A proline in a loop of the target, a DUF4625 domain-containing protein, lay at the heart of the modelled site, where the antibody's CDR-H3 met both its ring and its backbone. Tyrosines lined much of the remaining surface, and a pair of strand arginines supplied positive charge.

Target sequence: MKRRILLSMGLSGLLSVSCQKEEESKEVFLRVKNTSSYQFDSVYVATPGGTHHYGSLRAGQNSAYSAFTEAYSYAYVRVVVNGQRLVWQPIDYVDPTPLQSGNYTYEVNVTDLATSQLSISLAKP

Starting antibody Fv: VH: QVQLQQSGDDLVKPGASVKLSCKASGYTFTYYNIDWIKQRPGQGLEWIGRIDPARGKIYYNEIFKGKATLTVDISSSTAYIQLSSLSSEDSAVYFCARSNVITYIISYWGQGTSVTVSS VL: DIQMTQSPASLSASVGETVTITCRTSGDAGDFVAWYQQKQGKSPQLLVYNAEFLRDGVPSRFSGSGSVTQYTLKISSLQPEDFGNYYCQHHLSEVSTFGGGTKVEIK

Structure prediction before any mutation:
């Protein structure tokens, strides 16, 4: 039963029914997978629909999911490897279609540690 | 080449409204936000608001609610700001600018439109 | 909304000097601070995003740094084309805010 539906009851006039039936947020549950060979000592993700610190994440591992009210195929991602900050920053075009509600994984790799380069891709389960 | 071409300067009377345009070219209009920024003569930058053309979502600086109205016409790749009930405090240069839909970084600016409110 | 307090409001410097402009924030800005340059009569231009990353084409004499509530823009070895106004901005928020600006003038 979901709700958050502002409904009219059809009796003519608008009968709104219940405020706790406000539609549950169309949340997107995001986790991070560390697809690199390095440990991430800190993982941070930001979208227009929220931010989350995932903490440390071992090579090859998935984080827990966190809820975001809006997210996209790409996000701002910051990790720390051996004291070095690496950032994925979408400054150019990204697909502007918001993700539908559901569970998604950002796969994050370190493409060049010496130049602080990350890559990110969206994986579906 | 990304370009934001703004409409020509306006001289308007107090109490009137004006609608300024910002025509985008060199990129797909629905892939980015358009921000509007006010700058009074000799003053700093004041953010007015942001519109997402793909979803129609609009964000306003609270102090501009009721003063500014942001709209877009996707078919002409043009963003608009309408300023209502003009007073001398509205005399300024108005910039449109393109921002990223995720990070909100502003990467390109229009040339600005000067609005002068004079009796 | 995070408020940005920029200092100094103006400074005078000679070509070749190094100057630093500071922006303090009312809360943790999460490193989402950008810096813009505006020359007289022109539109602003992005110099730095995310506190420390230079936009492509910006000379390496510009650098950004900072964290949490204090962010700086440093201009090493000022050139004649660097004189003008500089603004900081908090950018990852539904509502964006600019600092009050810093005018950099030739001494």
């Amino acid at each position: 039963m979901k709700r958050r539906i502002l409904l009219s009851m059809g009796l003519s006039g608008l009968l709104s029914v219940s405020c706790q039936k406000e539609e549950e947020s169309k949340e997107v549950f995001l986790r991070v997978k560390n697809t690199s060979s390095y440990q991430f000592d800190s993982v941070y993700v930001a979208t227009p629909g929220g931010t989350h610190h995932y903490g440390s994440l071992r090579a090859g591992q998935n984080s827990a999911y966190s809820a975001f009210t809006e997210a996209y195929s790409y996000a701002y991602v910051r990790v720390v490897v051996n004291g070095q900050r690496l950032v994925w920053q979408p400054i150019d075009y990204v697909d502007p279609t918001p993700l539908q509600s559901g569970n998604y994984t950002y796969e994050v790799n370190v493409t060049d540690l010496a130049t602080s380069q990350l890559s990110i891709s969206l994986a579906k389960p | 080449q990304v370009q934001l071409q703004q409409s020509g300067d306006d001289l308007v009377k107090p109490g009137a409204s004006v609608k300024l345009s910002c025509k985008a070219s060199g990129y797909t209009f629905t892939y980015y936000n358009i921000d509007w920024i006010k700058q009074r003569p000799g003053q700093g930058l004041e953010w007015i608001g942001r519109i997402d053309p793909a979803r129609g979502k609009i964000y306003y600086n609270e102090i501009f609610k009721g003063k500014a109205t942001l709209t877009v016409d996707i078919s002409s790749s043009t963003a608009y700001i309408q300023l209502s009930s003009l007073s001398s405090e509205d005399s300024a240069v108005y910039f449109c600018a393109r921002s990223n839909v995720i990070t909100y970084i502003i990467s390109y600016w229009g040339q600005g439109t000067s609005v002068t409110v004079s009796s | 909304d995070i408020q940005m307090t920029q200092s100094p409001a103006s400074l005078s410097a000679s070509v070749g000097e190094t100057v630093t402009i500071t922006c303090r924030t009312s809360g943790d800005a999460g490193d989402f601070v950008a810096w813009y340059q505006q020359k007289q009569g022109k539109s602003p231009q992005l110099l730095v995003y995310n506190a420390e990353f230079l936009r492509d084409g910006v000379p390496s004499r510009f650098s950004g740094s900072g964290s949490v509530t204090q962010y700086t823009l440093k201009i090493s070895s000022l050139q004649p084309e660097d004189f003008g106004n500089y603004y900081c901005q908090h950018h990852l928020s539904e509502v964006s805010t600019f600092g009050g600006g810093t005018k950099v003038e030739i001494k």

All structures here were predicted, and each change's effect was inferred by computation rather than measured. Numbering is sequential along each chain; antibody residues are marked VH or VL, and unmarked residues belong to the target.

Initially, VH I102 nestled among P48, Y72, Y74, P90 and V94, while VL F32 covered Y44, A46 and Y76. VL D31 paired with R78 and R85. This design was the first reference, and each mutant was built from the reference of the moment.

VH Y32L+I102K was predicted to bind more weakly than the reference. In CDR-H1, VH Y32 had hydrogen-bonded to the Y93 backbone, which a leucine side chain cannot do, and lysine brought charge to the largely nonpolar surroundings of VH I102. Either could have hurt, but no reliable pose emerged.

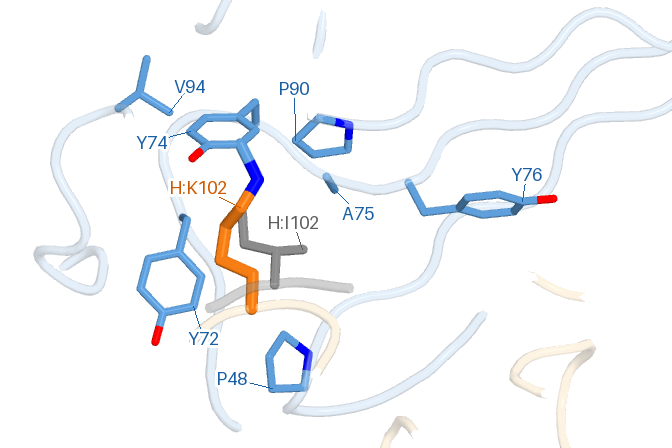
VH I102K near Y72, Y74 and P90, with the old side chain gray, the new one orange and target residues blue. In every panel, a dashed line is a polar contact in that particular model; the text counts only contacts that most of the models share.

With VL Y49F, the modelled interaction was essentially unaffected. This framework position rested against Q89 and I91 with either ring, suggesting that the hydroxyl was dispensable. Like every tie, it was not carried forward.

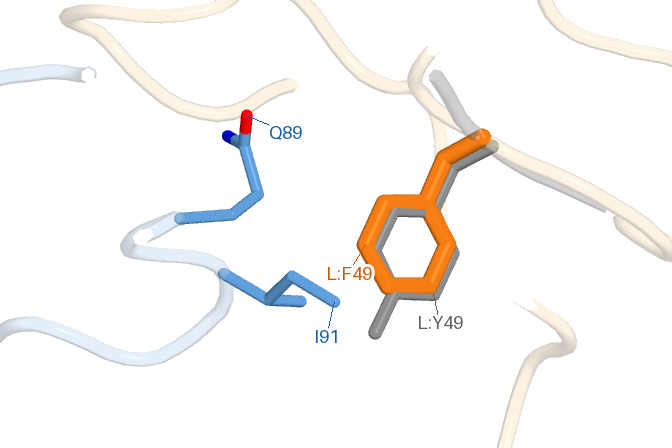
VL Y49F beside Q89 and I91.

Versus the reference, VL Y49K was predicted to be an equally good binder. Lysine gave up the packing on Q89 and I91 without finding another partner, so that packing probably contributed little.

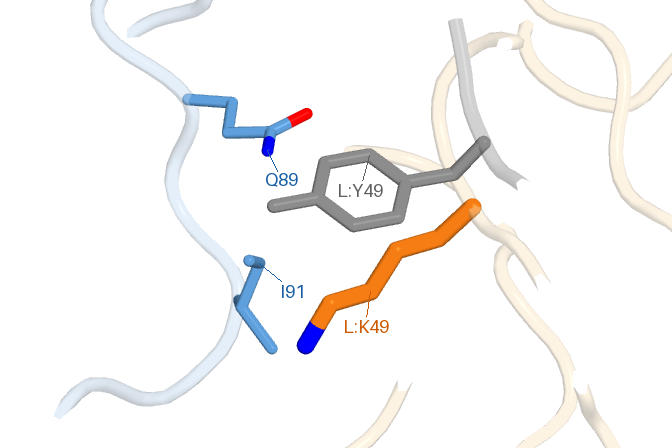
VL Y49K beside Q89 and I91.

VL E52D seemed to help predicted binding and became the reference. Both acids at this CDR-L2 position formed a salt bridge with R85. Aspartate is shorter and may have held its charge in place with less flexibility, though the contacts alone did not explain the gain.

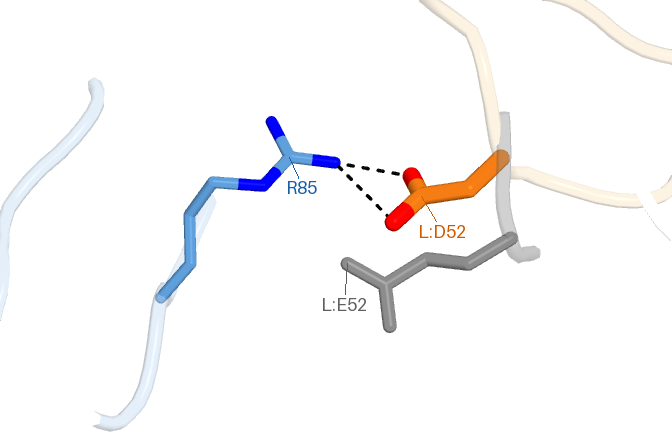
VL E52D beside R85.

VH N100L+T103S with VL R55G was expected to bind more strongly, and all three changes were kept. In CDR-H3, VH L100 packed against I91 where asparagine had only grazed the loop, while VH S103 loosened contact with P90. VL position 55 had no lasting contact either way. Elsewhere, VH V101 reached Y72. The new nonpolar packing may have helped, but no change was isolated.

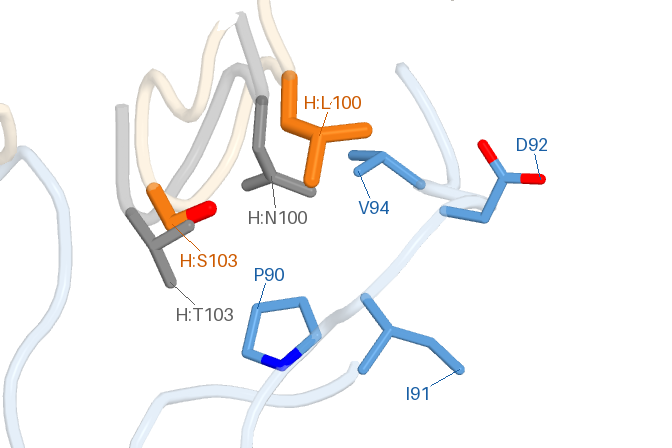
VH N100L+T103S near P90, I91, D92 and V94.

VH Y59F+I105Y left the computed interaction about as favorable as before. VH position 59, in CDR-H2, lost a faint touch on E70, and VH position 105, in CDR-H3, brushed Q89 instead of P90. The pose shifted, with gains and losses elsewhere apparently cancelling.

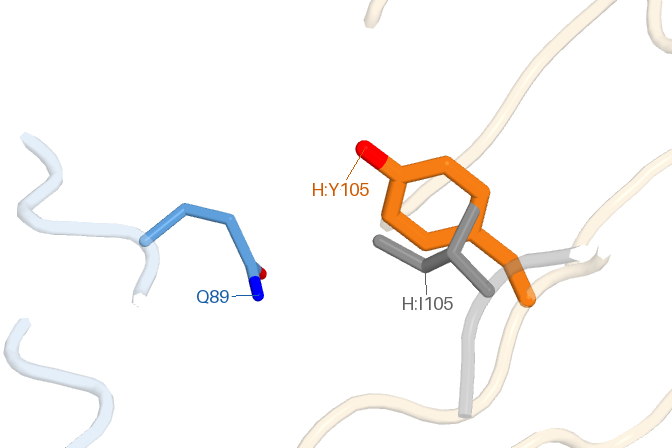
VH I105Y near Q89, with the old binder laid onto the new pose.

Against the reference, VH T30N+Y31N was modelled as a comparable binder. Both CDR-H1 positions let go of P96, but VH N31 still leaned on Y93. A large ring seemed unnecessary there.

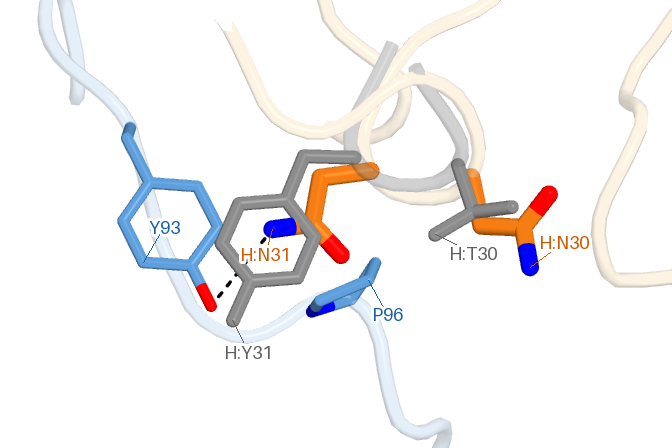
VH T30N+Y31N near Y93 and P96, with the old binder laid onto the new pose.

VH V101Y+I102F with VL F32K appeared to hurt predicted binding severely, and the complex could not be placed reliably. Larger rings may have crowded the surface around Y72, while lysine removed the CDR-L1 aromatic that had covered Y44, A46 and Y76. These effects could not be separated.

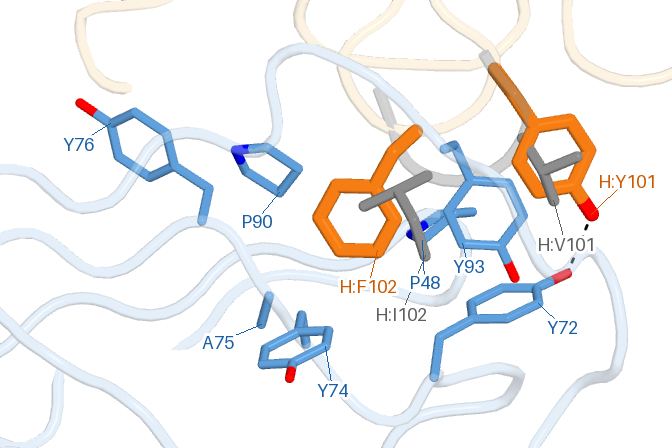
VH V101Y+I102F near Y72, Y74, P90 and Y93.

VH V101L with VL L92P was expected to show weaker binding. The pose moved, and VH L101 met P96 rather than Y72. In CDR-L3, proline lost a light touch on A46, T47 and P48, and may also have constrained the backbone unfavorably.

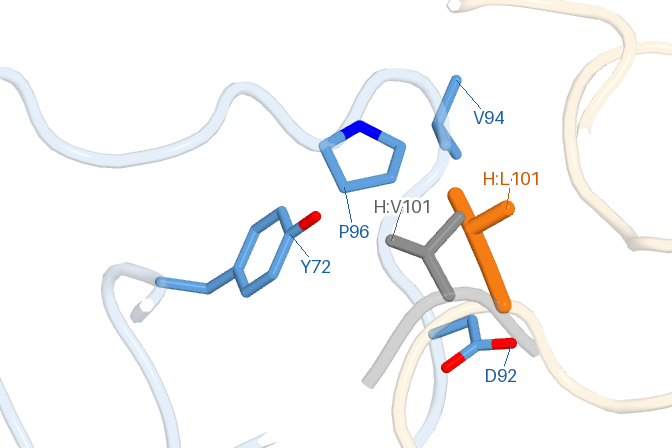
VH V101L near Y72, D92, V94 and P96.

With VH L100N+S103L, the modelled interaction benefited, giving a new reference. The restored VH N100 traded packing on I91 for a hydrogen bond to its backbone. VH L103 reached Y76, whereas serine had merely skimmed P90. Together they plausibly matched a polar group to exposed backbone and a hydrophobic one to a ring.

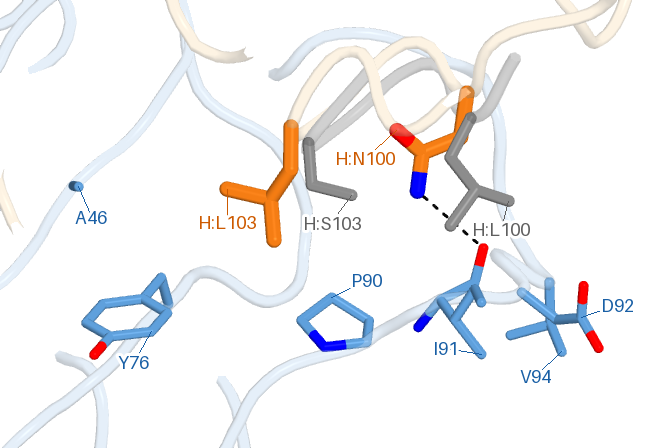
VH L100N+S103L near Y76, P90 and I91.

Compared with this reference, VH Y31D+N100R was the weaker predicted binder. VH D31 retained little of tyrosine's packing on P96, and VH R100 lay against I91, hydrogen-bonding to the P90 backbone instead. VL E94 also came close to E70, possibly adding repulsion between like charges.

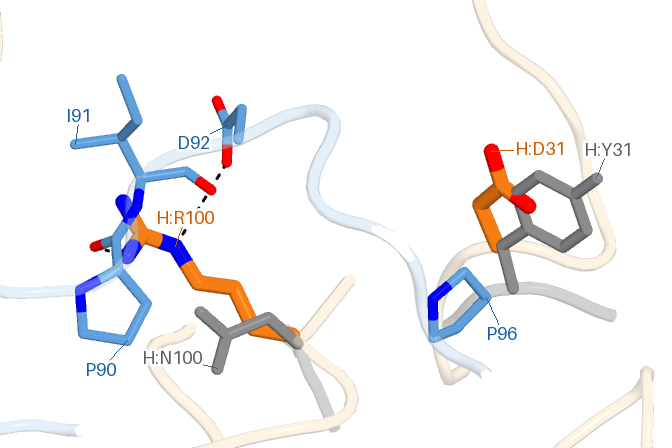
VH Y31D+N100R near P90, I91, D92 and P96.

VH I102Y with VL N50H seemed to damage computed binding badly. The tyrosine packed broadly and hydrogen-bonded to the backbones of A46 and Y74, but VH V101 lost Y72 and VH Y31 lost P96. In CDR-L2, histidine hydrogen-bonded to Y76 in place of Q89. The bulkier residues may have made their new contacts at the expense of better ones.

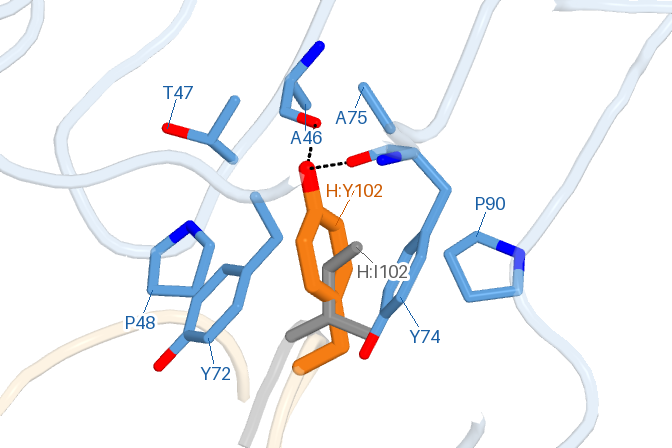
VH I102Y near A46, P48, Y72, Y74 and P90.

VH R98E with VL D31S was predicted to bind less well. Serine abandoned the CDR-L1 salt bridges to R78 and R85, while VH position 98 lost its slight contact with D92. Poorer charge matching was one possible cause, and disturbance at the base of CDR-H3 another.

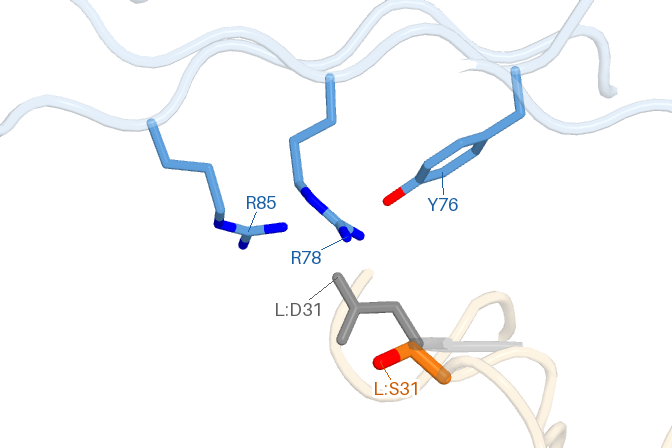
VL D31S near Y76, R78 and R85.

For VH I102M+Y104L with VL Y49W, the modelled interaction suffered. Methionine kept isoleucine's partners and added Y93, leucine lost a glancing contact with P48, and tryptophan stayed on Q89 and I91. VL F53 came away from V87, but the contacts offered no clear cause.

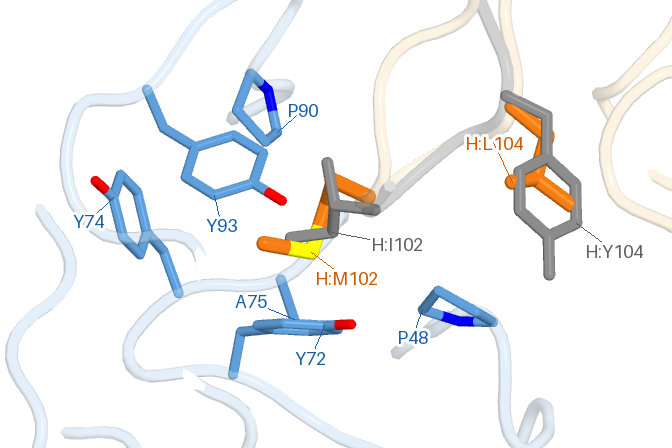
VH I102M+Y104L near P48, Y72, Y74, P90 and Y93.

Next to the reference, VL G30S+D31M was computed to bind about equally well. Serine, like glycine, only brushed Y44, and methionine gave up the salt bridges to R78 and R85. Those bridges thus seemed dispensable, although a new hydrogen bond from VH N100 to the P90 backbone may have compensated.

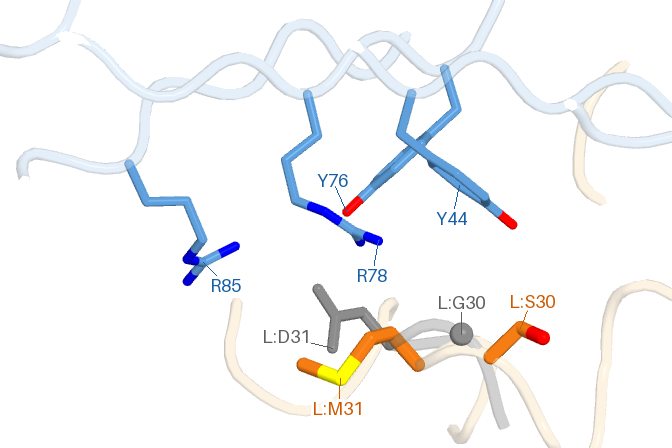
VL G30S+D31M near Y44, R78 and R85.

VH R55N with VL Y49G+L92M appeared to weaken predicted binding. In CDR-H2, VH R55 had hydrogen-bonded to Y72 and rested on P98; asparagine did neither. Glycine lost Q89 and I91, methionine added A46 to its T47 contact, and VL F53 left V87. Since VL Y49K had been tolerated, the missing arginine was a reasonable but unproven suspect.

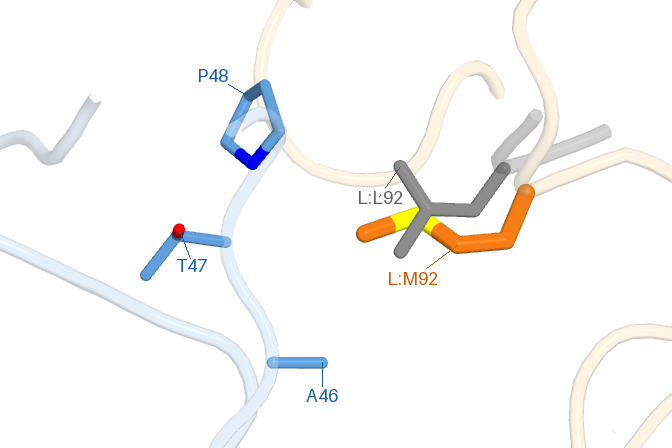
VL L92M near A46, T47 and P48.

VH V101R with VL D31E was expected to bind far more strongly and became the reference. Valine had packed only against Y72; arginine also lay along Y93 and P96 and hydrogen-bonded to the V94 backbone. Its long chain and polar tip seemed well suited to a surface of rings and exposed backbone. VL E31 preserved the bridges to R78 and R85, and VH I102 gained P48 and Y93. The new contacts pointed to arginine, but neither change was tried alone.

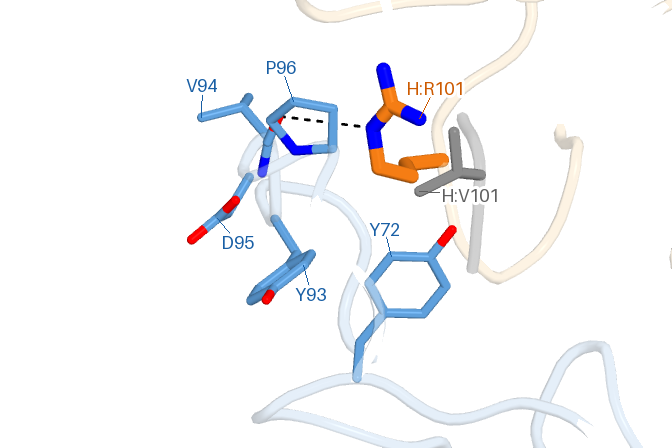
VH V101R near Y72, Y93, V94 and P96.

That mutant was the best overall, with predicted binding far better than the start. It carried VH V101R+T103L and VL D31E+E52D+R55G.

Final sequence: VH: QVQLQQSGDDLVKPGASVKLSCKASGYTFTYYNIDWIKQRPGQGLEWIGRIDPARGKIYYNEIFKGKATLTVDISSSTAYIQLSSLSSEDSAVYFCARSNRILYIISYWGQGTSVTVSS VL: DIQMTQSPASLSASVGETVTITCRTSGDAGEFVAWYQQKQGKSPQLLVYNADFLGDGVPSRFSGSGSVTQYTLKISSLQPEDFGNYYCQHHLSEVSTFGGGTKVEIK

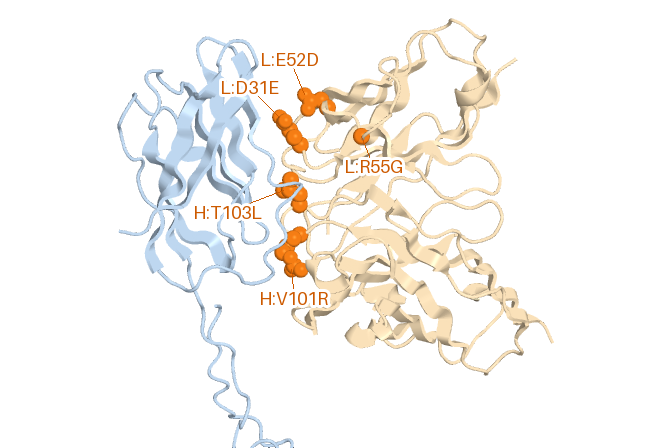
The final complex, with the target pale blue, the binder pale orange and side chains differing from the start as orange spheres.

For this target, the predictions favored a CDR-H3 that combined packing on tyrosines and prolines with hydrogen bonds to loop backbone. That meant a small polar VH N100 at I91, a long VH R101 reaching V94, a branched hydrophobic VH I102 among Y72, Y74 and P90, and VH L103 against Y76. Around this core, they favored keeping VH R55 and VH K57 near E70, aromatic VL F32 over Y44 and Y76, and the short acid VL D52 at R85. VL E31 suited the target arginines, although an acid there was not essential, and VL position 49 tolerated both phenylalanine and lysine.

The predictions most consistently disfavored replacing VH I102: charged, aromatic and longer side chains all fared worse, though always alongside other changes. Combinations that removed VL F32, VH R55 or VH R98 also lost ground, and extra contacts alone were no guarantee of better predicted binding.